# Minibinder substitutions against a bacterial KTSC domain-containing protein

A loop phenylalanine, with prolines close by, is the most distinctive residue of the site on this target, a bacterial KTSC domain-containing protein. The rest of the site lies mainly on strands that mix aromatic side chains with lysines and glutamates. All structures and binding outcomes here are computed, and none is measured.

Target sequence: MNINDYITRLESIITSSSLIASYNLNIDRKTNEIVFISGFIEFRYSSILDFKEFIEKTDKGIEKYKYAYNYRKGSNNLFRYDNAPDPRAKNLKTFPYHKHLEDGNITESKQMELTDIINEIENLFISEDND

Starting binder sequence: MSDFKGMTEAEIIKEIRRRYRKALKEYKALPSGKESPEEKRIFKEMDDLDDALEELLEKFRKR

Computed backbone of the complex, before any changes:
Amino acid sequence: MNINDYITRLESIITSSSLIASYNLNIDRKTNEIVFISGFIEFRYSSILDFKEFIEKTDKGIEKYKYAYNYRKGSNNLFRYDNAPDPRAKNLKTFPYHKHLEDGNITESKQMELTDIINEIENLFISEDND
Amino acid sequence: MSDFKGMTEAEIIKEIRRRYRKALKEYKALPSGKESPEEKRIFKEMDDLDDALEELLEKFRKR
């Protein structure tokens, strides 16, 4: 998979969700193999996913070595996933990968992909509909 | 940042990534749960490298 295929896949993931009202991707190509992506996705009922990915195409494939996914609704920060070297995440087995919970606590996370994030958001919508 | 004089932006990014991966590998090899001068030095290096990368990404939104 090359960089263009990766970007096309991101757009496909976004446009496949019936809960997304609009989106914008900003793509900053440093080379054909190094790309910074910032995304802004508005979901139904006005919640927002704001994210950044720094990726490189290597001989092993696409490597995402810096990211942040921030999901919020109004002034409520519902969750954040990132891999910045946070002092509060030092002792996690998954360091530097971690999740910030709504209450501000930090937990373990795997390396996240956009599809994982959208799936989690969609599950939150299901829970809200049942409440 | 003076370490990168004469390098293109792409070369600087690759070097930051190389140093960060090396530092992270060294950090994870340290005895777990111990705060030592070596742990603090390596963590500061990772933090400085992450900050340097953020500076290059001035376009990223942090919200």

The binder starts with two helices against this surface. Its L24, Y27, K28, F43 and M46 surround the loop phenylalanine, target F95, while its I13, L53 and L57 cover the strand patch of target I34, F36, F54 and Y65. Salt bridges join binder R17 to target E56 and E63, binder E39 to target K90, and binder D50 and E54 to target K66. Each trial alters the template, meaning the best design so far.

Trial 1. The binder bearing F to E at position 43 and L to Y at position 53 is predicted to engage the target far less tightly than the template does. Binder F43 lies against target P85, P87, K90 and F95, whereas the glutamate only grazes P87. The tyrosine keeps target F54 and Y65 but loses K66. Putting a charge in a largely nonpolar niche is a likely cost, though the two effects are not separated. Neither substitution is kept.

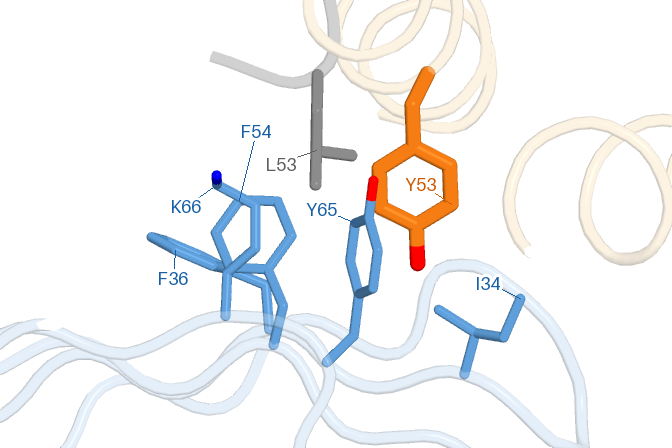
L to Y at position 53, with the old side chain gray, the new one orange, and target I34, F36, F54, Y65 and K66 blue. Dashes in these pictures mark polar contacts in a single prediction; the discussion ignores those that don't recur across predictions.

Trial 2. The computed outcome for K to L at position 28 and K to I at position 59, compared with the template, is a wash. The leucine gives up a hydrogen bond to the backbone of target F95, while the isoleucine finds target F36. These changes may offset each other, or both may matter little. The template stays.

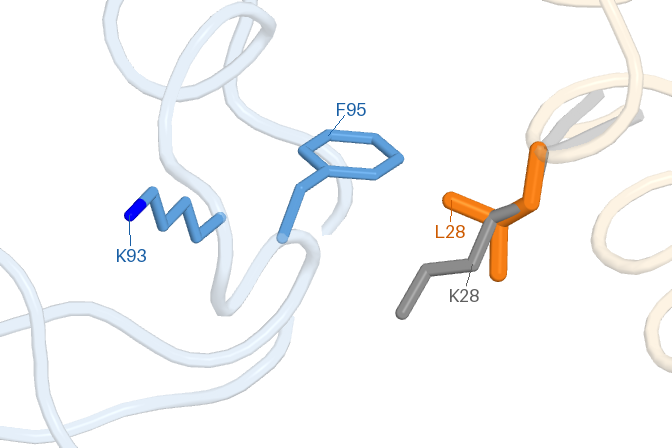
K to L at position 28, with target K93 and F95.

Trial 3. The binder is altered by Y to V at position 27 and F to Y at position 60. Its predicted grip is thereby loosened. The valine still reaches target F95 and adds K90, and residue 60 moves from target F36 and S38 to D28. Elsewhere, binder M46 leaves target F95 and binder E54 loses its salt bridge, suggesting a poorer overall fit. The pair is dropped.

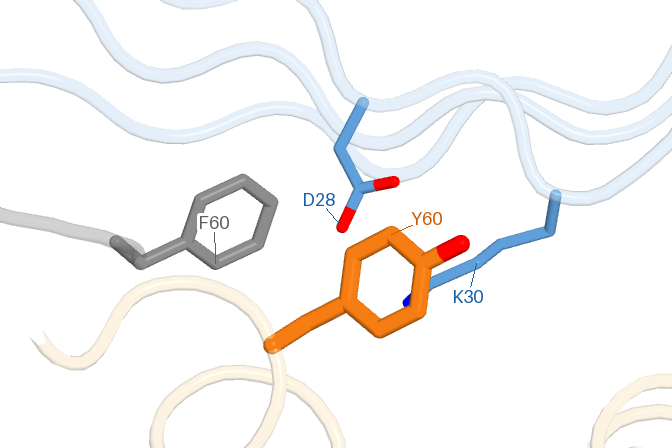
F to Y at position 60, with the old binder overlaid on the new pose, near target D28 and K30.

Trial 4. With I to V at position 13 and R to Y at position 63, the binder is expected to hold about as tightly as the template, which stays. The shorter valine keeps target I34 and F54 and trades K30 and F36 for Y65, apparently preserving enough nonpolar contact. Residue 63 has no lasting partner in either form.

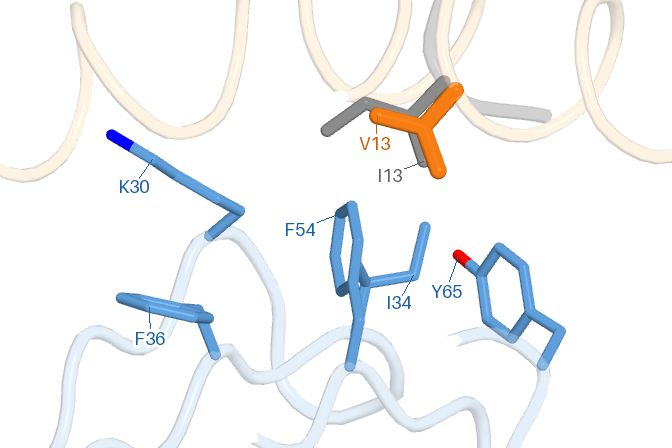
I to V at position 13, with target K30, I34, F36, F54 and Y65.

Trial 5. For Y to R at position 27 and R to H at position 63, the modelled outcome is a large loss against the template. Binder Y27 rests on target F95, but the arginine merely brushes K90 and N91. Target F95 also loses its contact with binder L24 and its hydrogen bond with binder K28. Since residue 63 stays off the target, disruption around F95 is the likelier cause. Both are discarded.

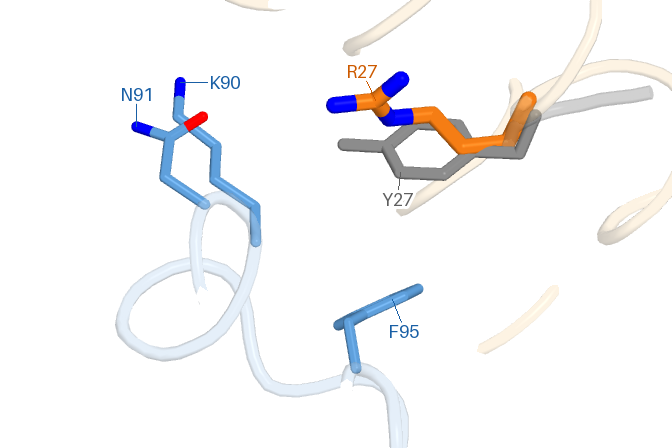
Y to R at position 27, with target K90, N91 and F95.

Trial 6. The binder receives L to F at position 53 and F to Y at position 60. Its computed grip stays about as it was. The phenylalanine retains target F54, Y65 and K66 and adds F36, so this aromatic patch seems to have room for a ring. Residue 60 leaves target F36 and S38 for K30. The template is unchanged.

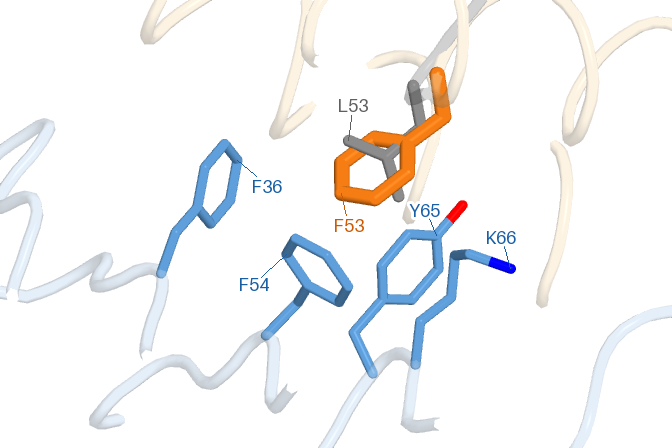
L to F at position 53, with target F36, F54, Y65 and K66.

Trial 7. The binder bearing S to L at position 32 and E to D at position 54 is predicted to engage the target more tightly than the template does. The leucine reaches target N91 from a loop where serine had no stable partner. The aspartate keeps the salt bridge to target K66 with a shorter side chain, and binder L57 gains target F54. Added packing and a less flexible ion pair could both help. Both substitutions enter the template.

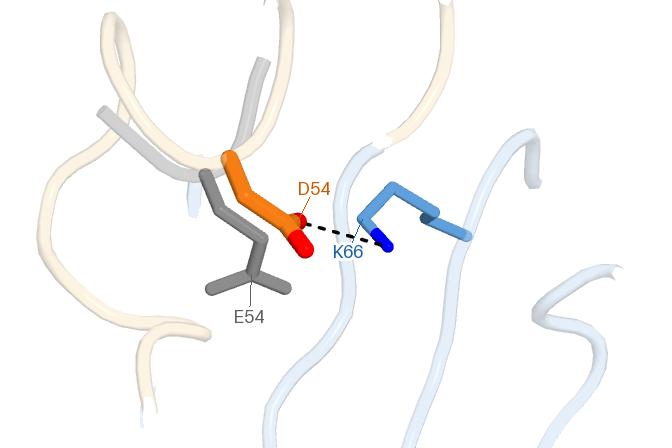
E to D at position 54, with target K66.

Trial 8. The predicted result of K to R at position 14 and F to Y at position 60 is a wash relative to the template. The arginine stays on target I34 and adds a salt bridge to E56, and the previously unengaged residue 60 meets target D28. The added contacts bring no evident benefit, and neither substitution is kept.

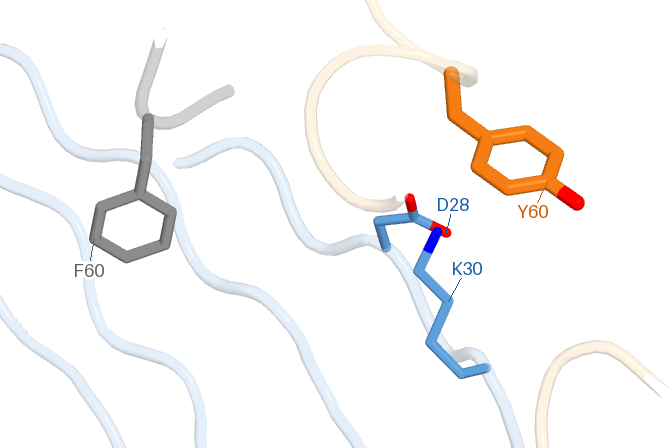
F to Y at position 60, with the old binder superimposed on the new pose, beside target D28 and K30.

Trial 9. The binder is altered by L to V at position 32 and F to H at position 43. Its modelled grip is greatly loosened. The valine falls short of target N91. The histidine hydrogen-bonds to the backbone of target P85 and touches P87 and F95, but lacks the phenylalanine's packing against P85, D86 and K90. A polar bond seems a poor exchange for this much packing. The template stays.

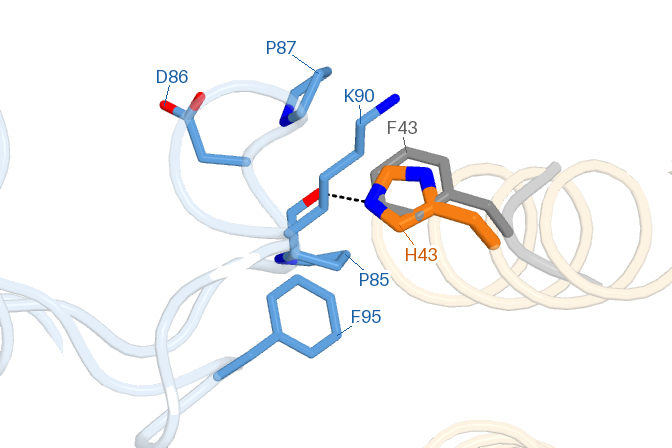
F to H at position 43, with target P85, D86, P87, K90 and F95.

Trial 10. Carrying Y to V at position 20 and F to Y at position 60, the binder is expected to hold far less tightly than the template. Binder Y20 only skims target N83, P85 and P96, and the valine loses even that, while Y60 grazes target D28. The contacts do not explain so large a loss. Valine's beta branching, unfavorable in a helix, may contribute. The pair is dropped.

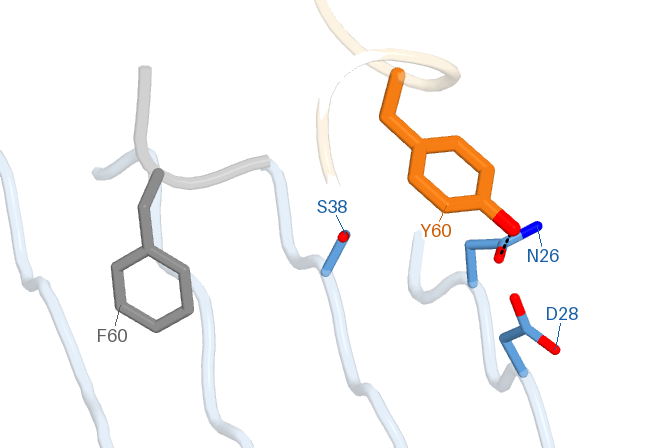
F to Y at position 60, with the old binder overlaid on the new pose, near target N26, D28 and S38.

Trial 11. The computed outcome for D to R at position 50 and D to W at position 54 is a large loss against the template. Both aspartates pair with target K66, and their replacements remove that negative charge while adding positive charge and bulk. Losing this pairing is a plausible cause, but the altered binder cannot be placed reliably, so its contacts are unknown. Neither is kept.

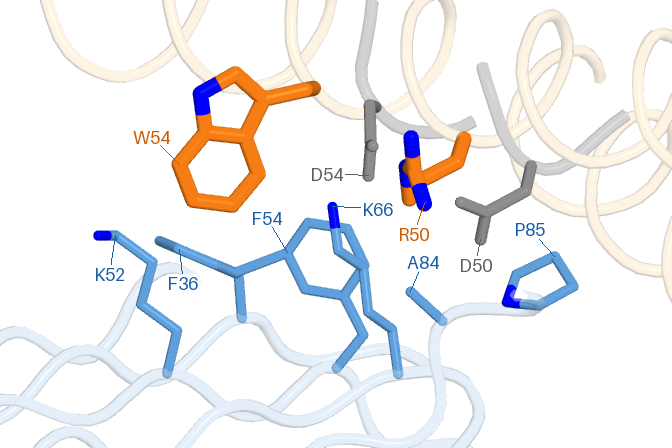
D to R at position 50 and D to W at position 54, with target F36, K52, F54, K66, A84 and P85.

Trial 12. The binder takes L to I at position 24 and D to H at position 54. Its predicted grip becomes much looser. The isoleucine keeps the leucine's partners, target F95 and P96, but the histidine forms no salt bridge with target K66. The missing charge is the visible suspect, although beta branching at position 24 could also cost something. The template stays.

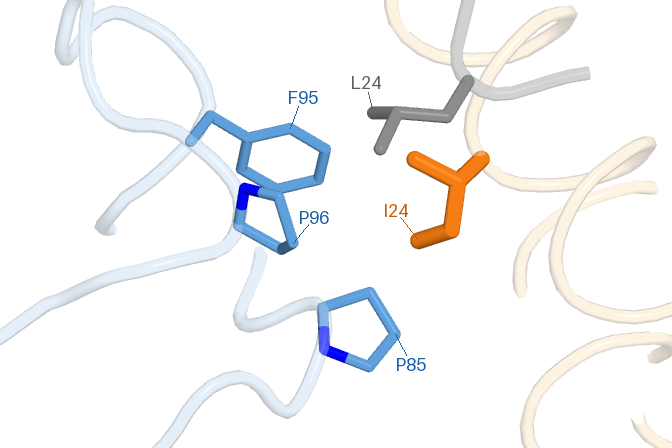
L to I at position 24, with target P85, F95 and P96.

Trial 13. The binder bearing I to Y at position 13 and R to I at position 17 is modelled as engaging the target more tightly than the template does. The tyrosine keeps target F54 and exchanges I34 for K30. Residue 17 gives up salt bridges to target E56 and E63 and now nestles against I34, F54, E56 and Y65. Fuller nonpolar cover of the strands may outweigh the lost ion pairs. Both substitutions are carried forward.

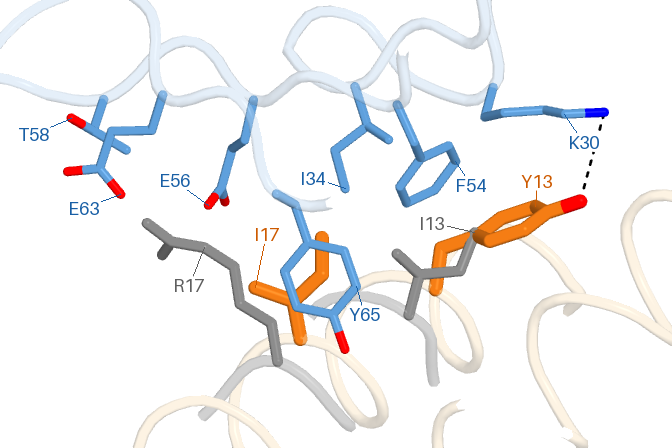
R to I at position 17 and I to Y at position 13, with target K30, I34, F54, E56, E63 and Y65.

Trial 14. For L to K at position 24 and F to L at position 43, the predicted outcome is a large loss relative to the template. The lysine leaves target F95 and only brushes P96 and Y97. The new leucine keeps target K90 and F95 but misses P85 and P87. Both changes thin the packing around this loop, so either could be responsible. Both are discarded.

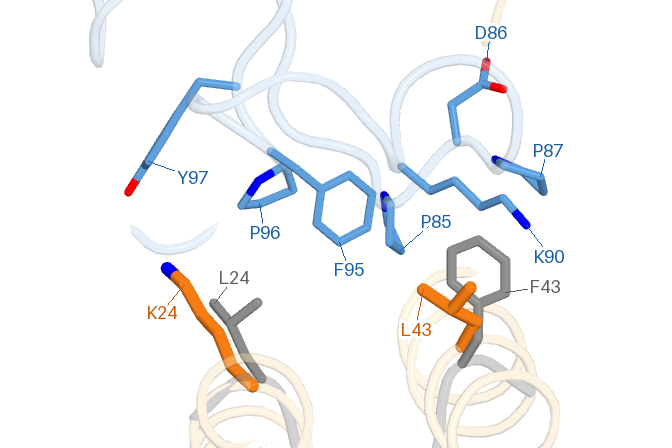
F to L at position 43 and L to K at position 24, with target P85, P87, K90, F95, P96 and Y97.

Trial 15. The binder is altered by Y to E at position 20 and R to K at position 61. Its computed grip is greatly loosened. In this template, binder Y20 leans on target Y65, which the glutamate hardly reaches. The lysine loses the arginine's contact with target F36 and hydrogen bond to S38. Those losses, or an unpaired charge near the interface, may account for the result. The template stays.

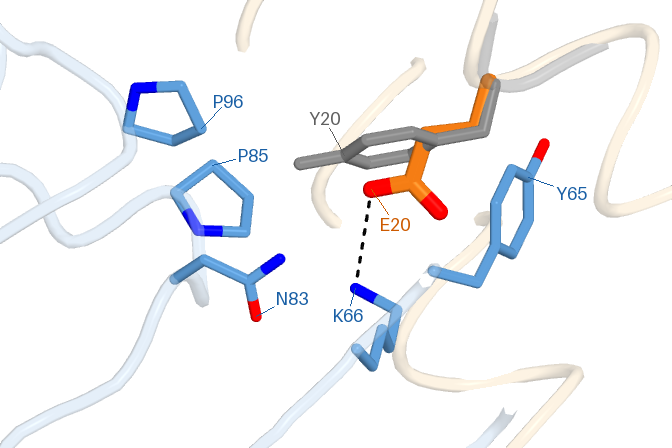
Y to E at position 20, with target Y65, K66, N83, P85 and P96.

Trial 16. With Y to S at position 13 and L to Y at position 24, the binder is predicted to hold less tightly than the template. The serine touches target K30 and I34 but not F54, and the new tyrosine keeps target P96 but not F95. Each position loses an aromatic partner, perhaps through too little bulk at one and too much at the other. Neither is kept.

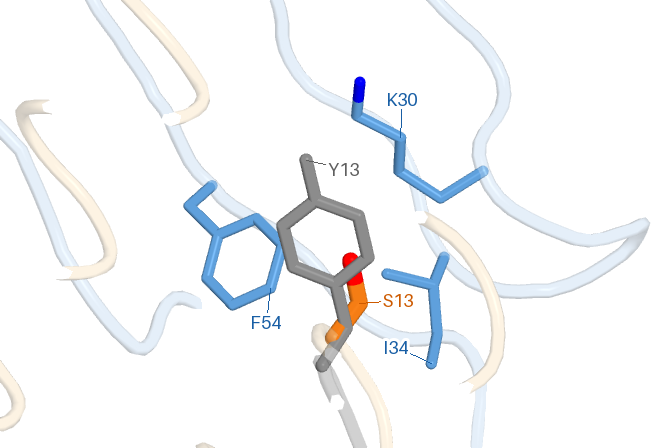
Y to S at position 13, with target K30, I34 and F54.

Trial 17. The modelled outcome for Y to I at position 20 and F to A at position 60 is a loss against the template. Residue 20 leaves target Y65, as does binder L53, while residue 60 only skims target D28 and K30 in either form. Like valine, isoleucine is beta-branched and may sit poorly at this point in the helix. The pair is dropped.

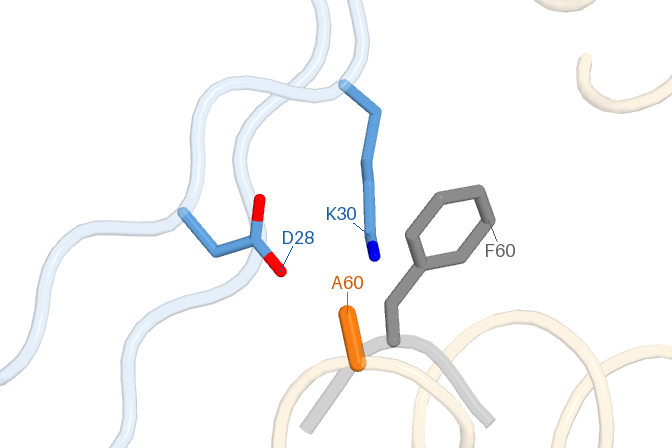
F to A at position 60, with target D28 and K30.

Trial 18. The binder receives Y to G at position 20 and M to L at position 46. Its predicted grip is thereby tightened. The glycine scarcely meets target Y65, the leucine keeps the methionine's partners, target P85 and F95, and binder L53 regains target K66. The contacts explain little, and glycine usually weakens helices. Removing bulk may let the binder settle, or leucine may fit the target loop better. Both substitutions are kept.

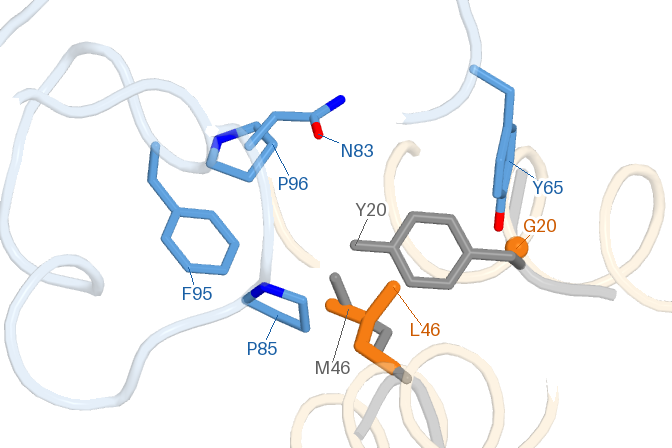
M to L at position 46 and Y to G at position 20, with target Y65, N83, P85, F95 and P96.

The best design combines the substitutions of trials 7, 13 and 18, and is predicted to bind far better than the starting binder, with a confidently modelled interface.

Final binder sequence: MSDFKGMTEAEIYKEIIRRGRKALKEYKALPLGKESPEEKRIFKELDDLDDALDELLEKFRKR

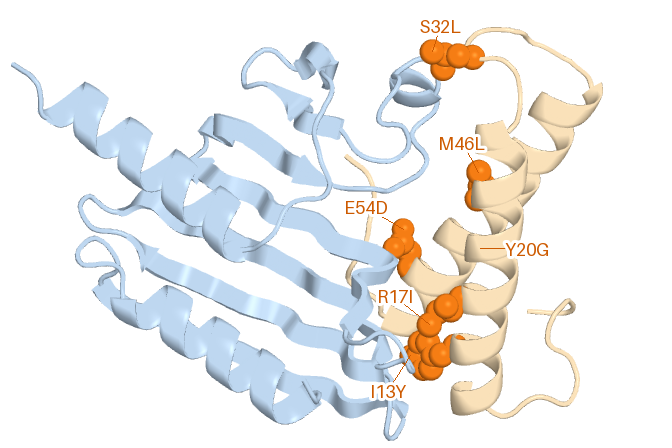
The whole final complex, with the target pale blue, the binder pale orange, and side chains that differ from the start as orange spheres.

The predictions favor a binder that covers two nonpolar patches and pairs with target K66. Around target F95 and its neighboring prolines, they favor aromatic binder residues F43 and Y27 and leucines at positions 24 and 46, with L32 reaching target N91. Over target I34, F36, F54 and Y65, they favor binder Y13, I17, L53 and L57, with phenylalanine apparently tolerated at position 53. Target K66 is best met by acids at binder positions 50 and 54.

Because the substitutions come in pairs, individual preferences remain inferences. Within that limit, the predictions argue against charged or smaller side chains at binder positions 27 and 43, replacing L24, and removing the acids facing target K66. Binder position 20 can do without a side chain, but valine, isoleucine and glutamate there all accompany predicted losses.